Biochemist: The target is an inner membrane protein from Vibrio, possibly just one domain of it: MTKLLQRGAFLGFILTTAFLLYGLVNGAGCRYDLSVENAEHQKTFVTCYRGKVVVLHSLLNEQNELVSKWQVMARQMKFGKQVIYIIYDRNRIDGGSTNNLTDRYNEIFSGYNVLFYHVERLGDRVFIFENFPENNVIAGQLEGEMDLFAMVMR

The starting minibinder is: DDELEFLEEIEEALREAQEEEGFDDDDFAGFDSPDDLEDMLKEAKRMLDENNPNIKIIVKAFAEEFKQNSSVNKVELAKVFLRMFKRFLGLQ

Predicted starting complex, target first:
Amino acid sequence: MTKLLQRGAFLGFILTTAFLLYGLVNGAGCRYDLSVENAEHQKTFVTCYRGKVVVLHSLLNEQNELVSKWQVMARQMKFGKQVIYIIYDRNRIDGGSTNNLTDRYNEIFSGYNVLFYHVERLGDRVFIFENFPENNVIAGQLEGEMDLFAMVMR
Amino acid sequence: DDELEFLEEIEEALREAQEEEGFDDDDFAGFDSPDDLEDMLKEAKRMLDENNPNIKIIVKAFAEEFKQNSSVNKVELAKVFLRMFKRFLGLQ
């Protein structure tokens, strides 16, 4: 019993580690620019090179005046069409003096360090499905390649 | 209604494409036949008619793309929609 359980746990650890490494290596093959326009007074620009994701979020008020601009940094993992951003840094790089407490983007996303996106690409268009914290579908323009092993996972 | 019109347009485009050359197996993994595609579209229409807010979000996004991009390949857009819709159903 104990030896069988130990071998099963070891095999499970090896398989899980290989799975995660595949995702990291595949996601590290990214070389893309992505421009997303959110209809709720947000503009988002994303770059990914060598697995490093940089996201620039611009938050606008109802008069379309800049409220804040944030830089989010993440590591990309990718499994076929499933994209995962592991966020490790968030910085406000521009914006109004009052937004420590009322920045809507920070209040919505500040507690989430791992984001899951399902991505479908059609030419230079991309459709991004986000099911957490809420269901949403976002369209965008993408130039470049999103992973290393695109031909393996159609 | 733009959402329903989109679903009917892609249904017709898929039907015509199936009649002309058929579909690649990889494009429709998990769909066994044209009947499965038709059943999936009927389900999407039913959920839209029931005012399911999550399905409306998905259908609306693709309906807007279809409306704004007159040069889009309807069959390819339909394939993208169905893959995303199938993923949504799997998360329910």

Structural biologist: All structures and effects here come from a prediction model, and real binding may differ.

Biochemist: What does Phe62Asp + Glu76Trp do to the binder?

Structural biologist: It is predicted to be very harmful, leaving no reliable binding pose. Phe62, in helix 3, rested against the target's Phe127, and Glu76, in helix 4, against its Leu122. Aspartate is a poor partner for an aromatic ring and tryptophan may be too bulky, so either could be responsible.

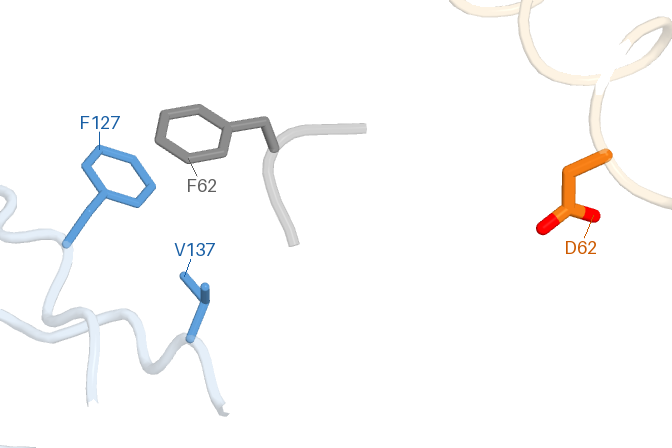
Phe62Asp, overlaid on the earlier pose near Phe127 and Val137, with the old side chain gray, the new one orange and target residues blue. These views use one predicted model apiece and draw its polar contacts as dashes; the description keeps to bonds found in a majority of the models.

Biochemist: How about Glu65Pro + Glu76Phe + Leu77Ile + Arg87Ala?

Structural biologist: This mutant is predicted to be very harmful, with no dependable pose. Glu65 formed a salt bridge with the target's Arg125, positions 76 and 77 covered its Leu122, and Arg87 hydrogen-bonded to its Gln82 and His118. Proline cannot keep that bridge and may also distort helix 3.

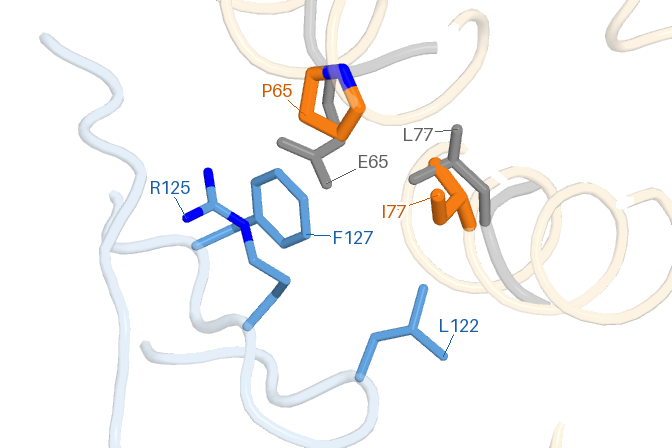
Glu65Pro and Leu77Ile, overlaid on the earlier pose near Leu122, Arg125 and Phe127.

Biochemist: And Ala61Tyr + Met84Tyr?

Structural biologist: The pair is predicted to be severely harmful, and the binder's placement becomes uncertain. Ala61 touched the target's Val137, while Met84 lay among its Glu120, Phe127, Phe129 and Val137. Two large rings with polar tips may not fit that mostly hydrophobic patch.

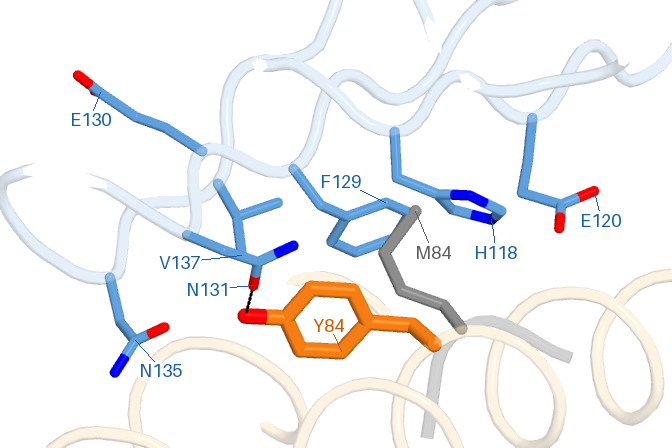
Met84Tyr with target residues including His118, Glu120, Phe129 and Val137.

Biochemist: What happens with Asn54Gly, in helix 3?

Structural biologist: It is predicted to be helpful and becomes the running best. Asn54 hydrogen-bonded to Asn135 in a target loop, which glycine only grazes. The contacts don't explain the gain, though that bond appears dispensable.

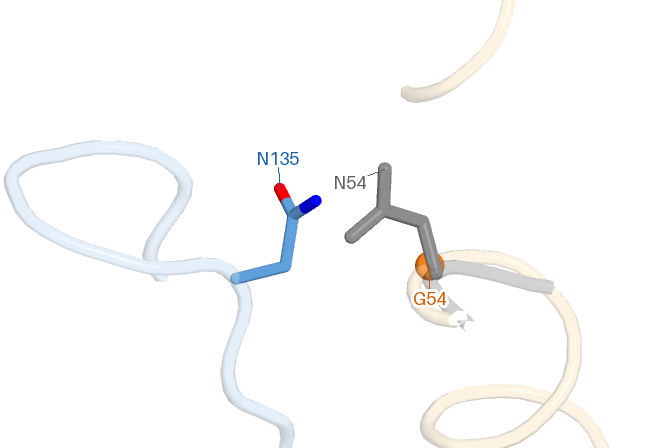
Asn54Gly beside the target's Asn135.

Biochemist: With Gly54 in place, what about Asp26Leu + Leu77Ala + Val80Thr + Leu91Phe?

Structural biologist: These are predicted to do great harm, and no clear pose emerges. Asp26 was peripheral, but Leu77 covered the target's Leu122 and Phe127, Val80 its Glu120, and Leu91 its Phe129 and Asn131. Shrinking Leu77 may leave a gap, though the effects cannot be separated.

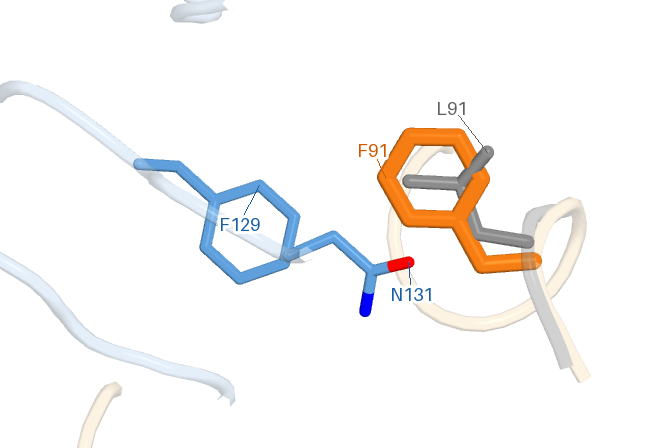
Leu91Phe, overlaid on the earlier pose near Phe129 and Asn131.

Biochemist: How does Ile58Leu + Arg87Gly fare?

Structural biologist: It is predicted to be very harmful, with no trustworthy pose. Ile58 sat against the target's Phe129 and Val137, and Arg87 lay along its His118 and Phe129 while bonding to Gln82. Leucine is a conservative change, whereas glycine removes a whole side chain and could loosen helix 4.

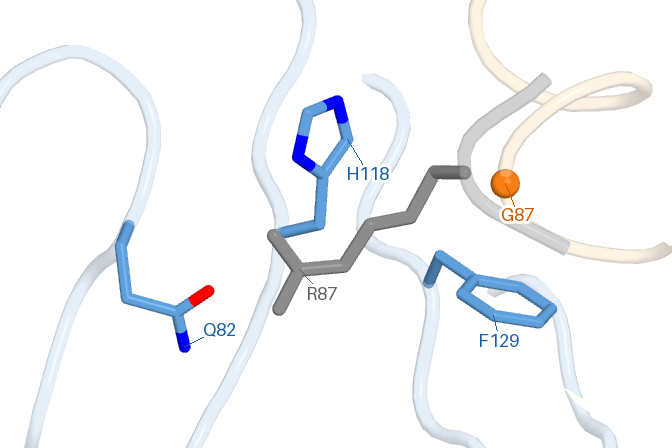
Arg87Gly with the target's Gln82, His118 and Phe129.

Biochemist: What of Asp27Glu + Glu65Arg + Leu91Ile + Gln92Glu?

Structural biologist: The set is predicted to be strongly harmful, leaving the pose unresolved. Loop residues Asp27 and Gln92 made little or no contact, and Leu91 met the target's Phe129. The charge reversal at 65 is a plausible cause, since it would turn attraction to the target's Arg125 into repulsion.

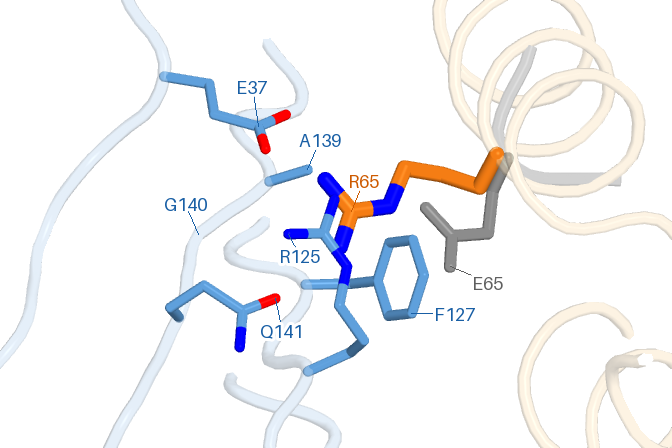
Glu65Arg, overlaid on the earlier pose near target residues including Glu37, Arg125 and Phe127.

Biochemist: And Ile57Leu + Arg83Tyr + Phe88Val + Gln92Leu?

Structural biologist: Great harm is predicted, and the binder finds no definite placement. Ile57 lay along the target's Asn135 to Val137, Arg83 paired with its Glu120, and Phe88 touched its Phe129 and Asn135. Giving up both a salt bridge and an aromatic contact may be too much.

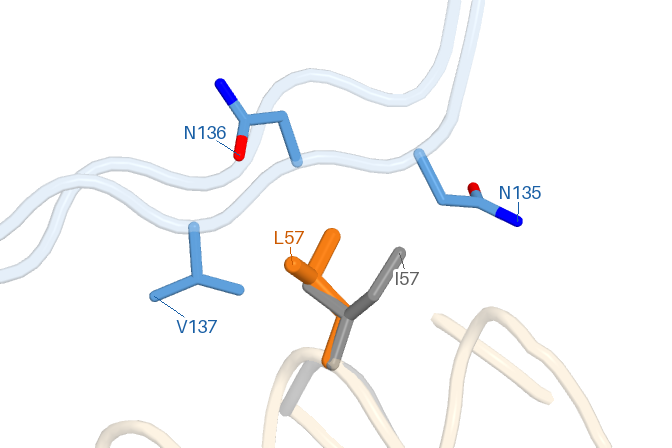
Ile57Leu, overlaid on the earlier pose near Asn135, Asn136 and Val137.

Biochemist: What does Gly54Arg + Ile58Val + Leu77Phe + Val80Lys do?

Structural biologist: It is predicted to be very harmful, without a credible pose. Lysine might have paired with the target's Glu120, which Val80 touched, but it also brings charge close to the hydrophobic patch. A ring at 77 could crowd the target's Leu122 and Phe127.

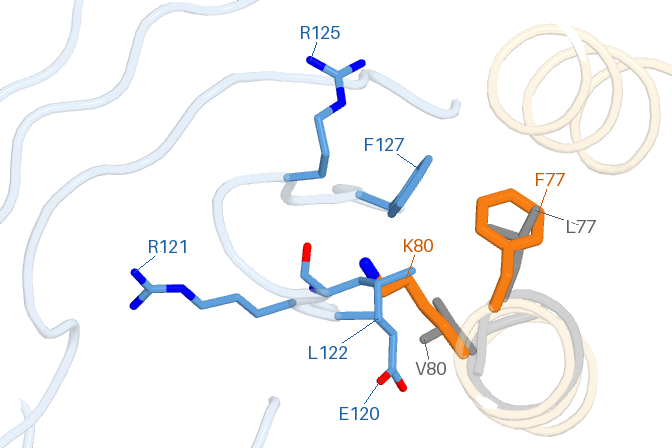
Val80Lys and Leu77Phe, overlaid on the earlier pose near target residues including Glu120, Leu122 and Phe127.

Biochemist: What about Ile58Val + Met84Leu + Phe88Met + Leu91Ile?

Structural biologist: This mutant is predicted to be harmful, though it keeps a pose. Leu84 no longer reaches the target's Phe127 and Val137, while positions 58, 88 and 91 lose most or all contact with its Phe129. Thinner packing probably outweighs a hydrogen bond gained between Arg87 and the target's His118.

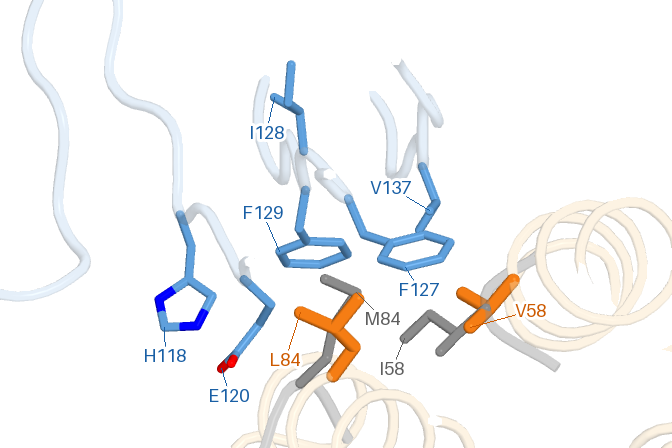
Met84Leu and Ile58Val with target residues including Phe127, Phe129 and Val137.

Biochemist: And Phe62Arg alone?

Structural biologist: That is predicted to be severely harmful, and no reliable pose remains. Phe62 met the target's Phe127 ring to ring. Together with the aspartate mutant, this suggests the site wants a hydrophobic partner over either charge.

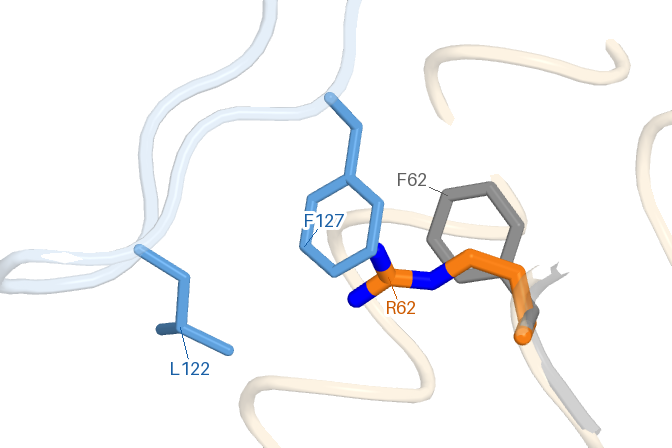
Phe62Arg, overlaid on the earlier pose near Leu122 and Phe127.

Biochemist: How about Phe88Ile, in helix 4?

Structural biologist: It is predicted to be very harmful, with the pose left uncertain. Phe88 touched the target's Phe129 and Asn135. Isoleucine is hydrophobic too, so shape probably matters. Both mutants with a beta-branched residue here lose the pose, while the one with methionine keeps it.

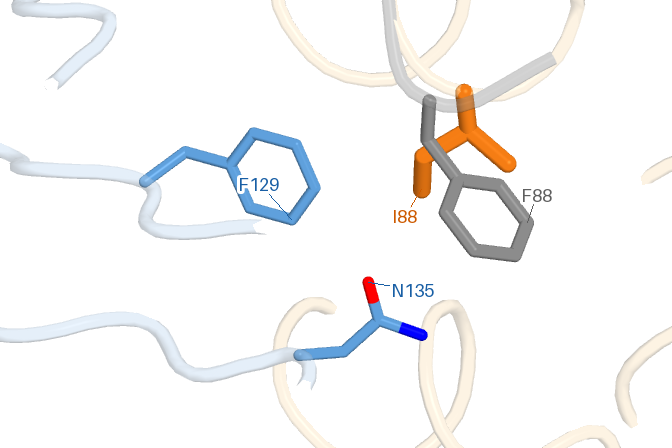
Phe88Ile, overlaid on the earlier pose near Phe129 and Asn135.

Biochemist: What happens with Ile57Lys, in helix 3?

Structural biologist: The substitution is predicted to be harmful. Lysine gains a salt bridge to the target's Glu134 but gives up isoleucine's packing along Asn135 to Val137, and the binder's Met84 also loses Val137. An exposed charge pair seems poor compensation for that packing.

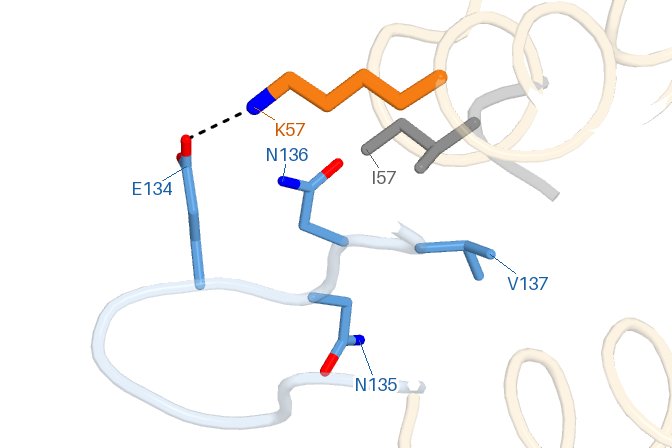
Ile57Lys with the target's Glu134, Asn135, Asn136 and Val137.

Biochemist: And Asp26Trp + Ile57Ser + Arg83Glu + Arg87Ser?

Structural biologist: Together they are predicted to be harmful. Trp26 makes no lasting contact. The serines hydrogen-bond to the target's Val137 backbone and His118, but cover less surface than their predecessors. Glu83 pairs with the target's Lys81 yet sits by its Glu120, swapping which neighbor attracts and which repels.

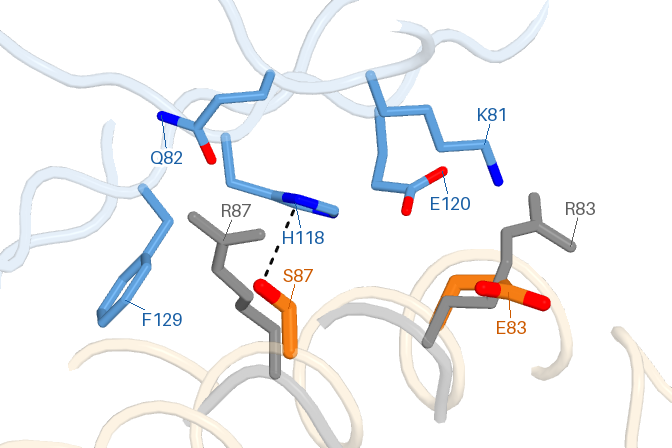
Arg83Glu and Arg87Ser with target residues including Lys81, His118 and Glu120.

Biochemist: What does Ala61Val + Met84Phe do?

Structural biologist: It is predicted to be helpful, and both substitutions join the running best. Val61 stays on the target's Val137. Phe84 keeps methionine's partners and adds the target's His118 and Ile128, while Val80 now reaches its Leu122. Fuller packing across the strands may outweigh Ile57's lost contacts with the target's Asn135 and Asn136, and Arg87's lost bond to its Gln82. The earlier double tyrosine may have been too large or too polar.

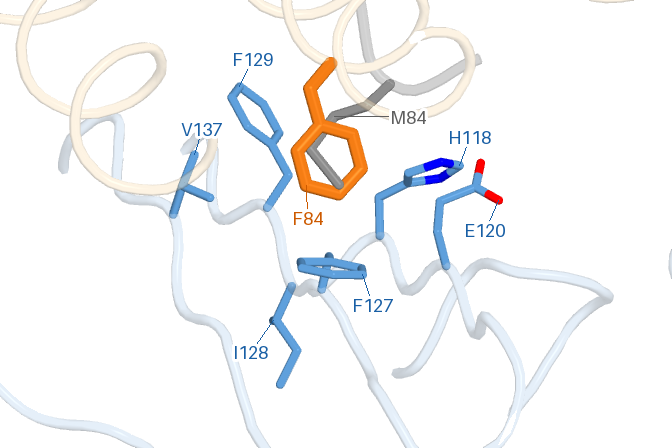
Met84Phe with the target's His118, Glu120, Phe127, Ile128, Phe129 and Val137.

Biochemist: From there, how does Ile58Met + Arg83Tyr fare?

Structural biologist: The pair is predicted to be harmful. Met58 still touches the target's Val137, but Tyr83 trades the salt bridge to its Glu120 for contact with His118. Losing that bridge is the likelier cost, even with the repulsion from the target's Lys81 gone.

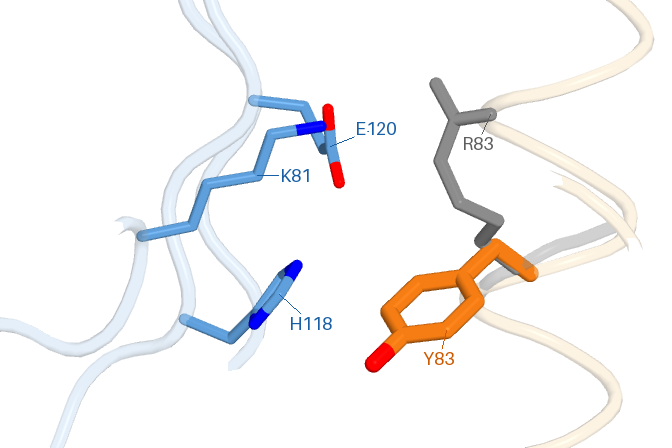
Arg83Tyr with the target's Lys81, His118 and Glu120.

Biochemist: What about Ile58Leu + Lys79Arg + Val80Ile + Arg87Met?

Structural biologist: These are predicted to be helpful, and all are kept. Leu58 stays on the target's Val137, and position 79 remains out of steady contact. Ile80 touches the target's Glu120 and Phe127 but loses Leu122. Met87 preserves the packing against its His118 and Phe129 without arginine's hydrogen bond, suggesting that a long side chain matters more there than charge. The contacts don't single out a cause.

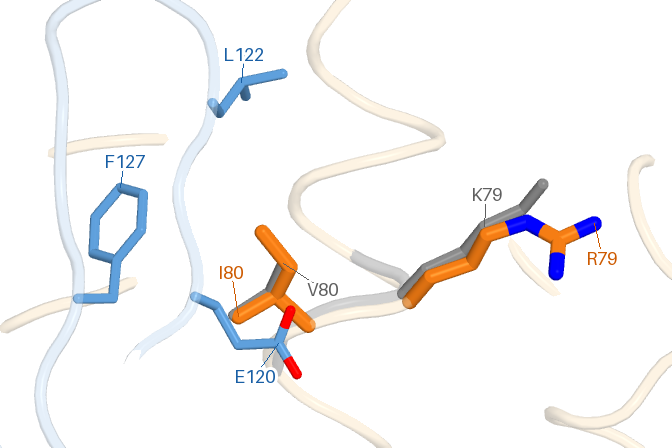
Val80Ile and Lys79Arg with the target's Glu120, Leu122 and Phe127.

Biochemist: Which design is best overall?

Structural biologist: That one, carrying Asn54Gly + Ile58Leu + Ala61Val + Lys79Arg + Val80Ile + Met84Phe + Arg87Met. It is predicted to be far better than the start, with a confidently modelled interface: DDELEFLEEIEEALREAQEEEGFDDDDFAGFDSPDDLEDMLKEAKRMLDENNPGIKILVKVFAEEFKQNSSVNKVELARIFLRFFKMFLGLQ

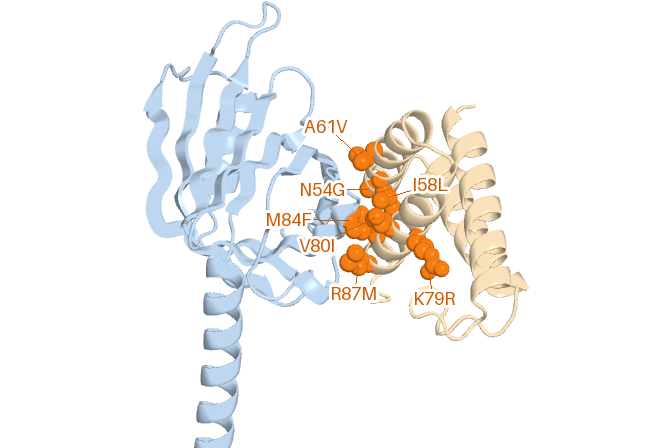
The final complex, with the target pale blue, the binder pale orange and side chains that differ from the start as orange spheres.

Biochemist: So what does this target want from a binder?

Structural biologist: The predictions favor hydrophobic side chains from helices 3 and 4 covering the target's Leu122, Phe127, Phe129 and Val137. That means phenylalanine at binder positions 62 and 84, aliphatic residues at 58, 61, 77 and 80, and a long side chain such as methionine at 87. At the edges, they favor Glu65 facing the target's Arg125 and Arg83 facing its Glu120, with glycine at 54.

They disfavor charge at 62, lysine at 57, isoleucine at 88, and trading packing for polar contacts. Those three positions and 54 are the only ones changed singly, so the other preferences are less certain.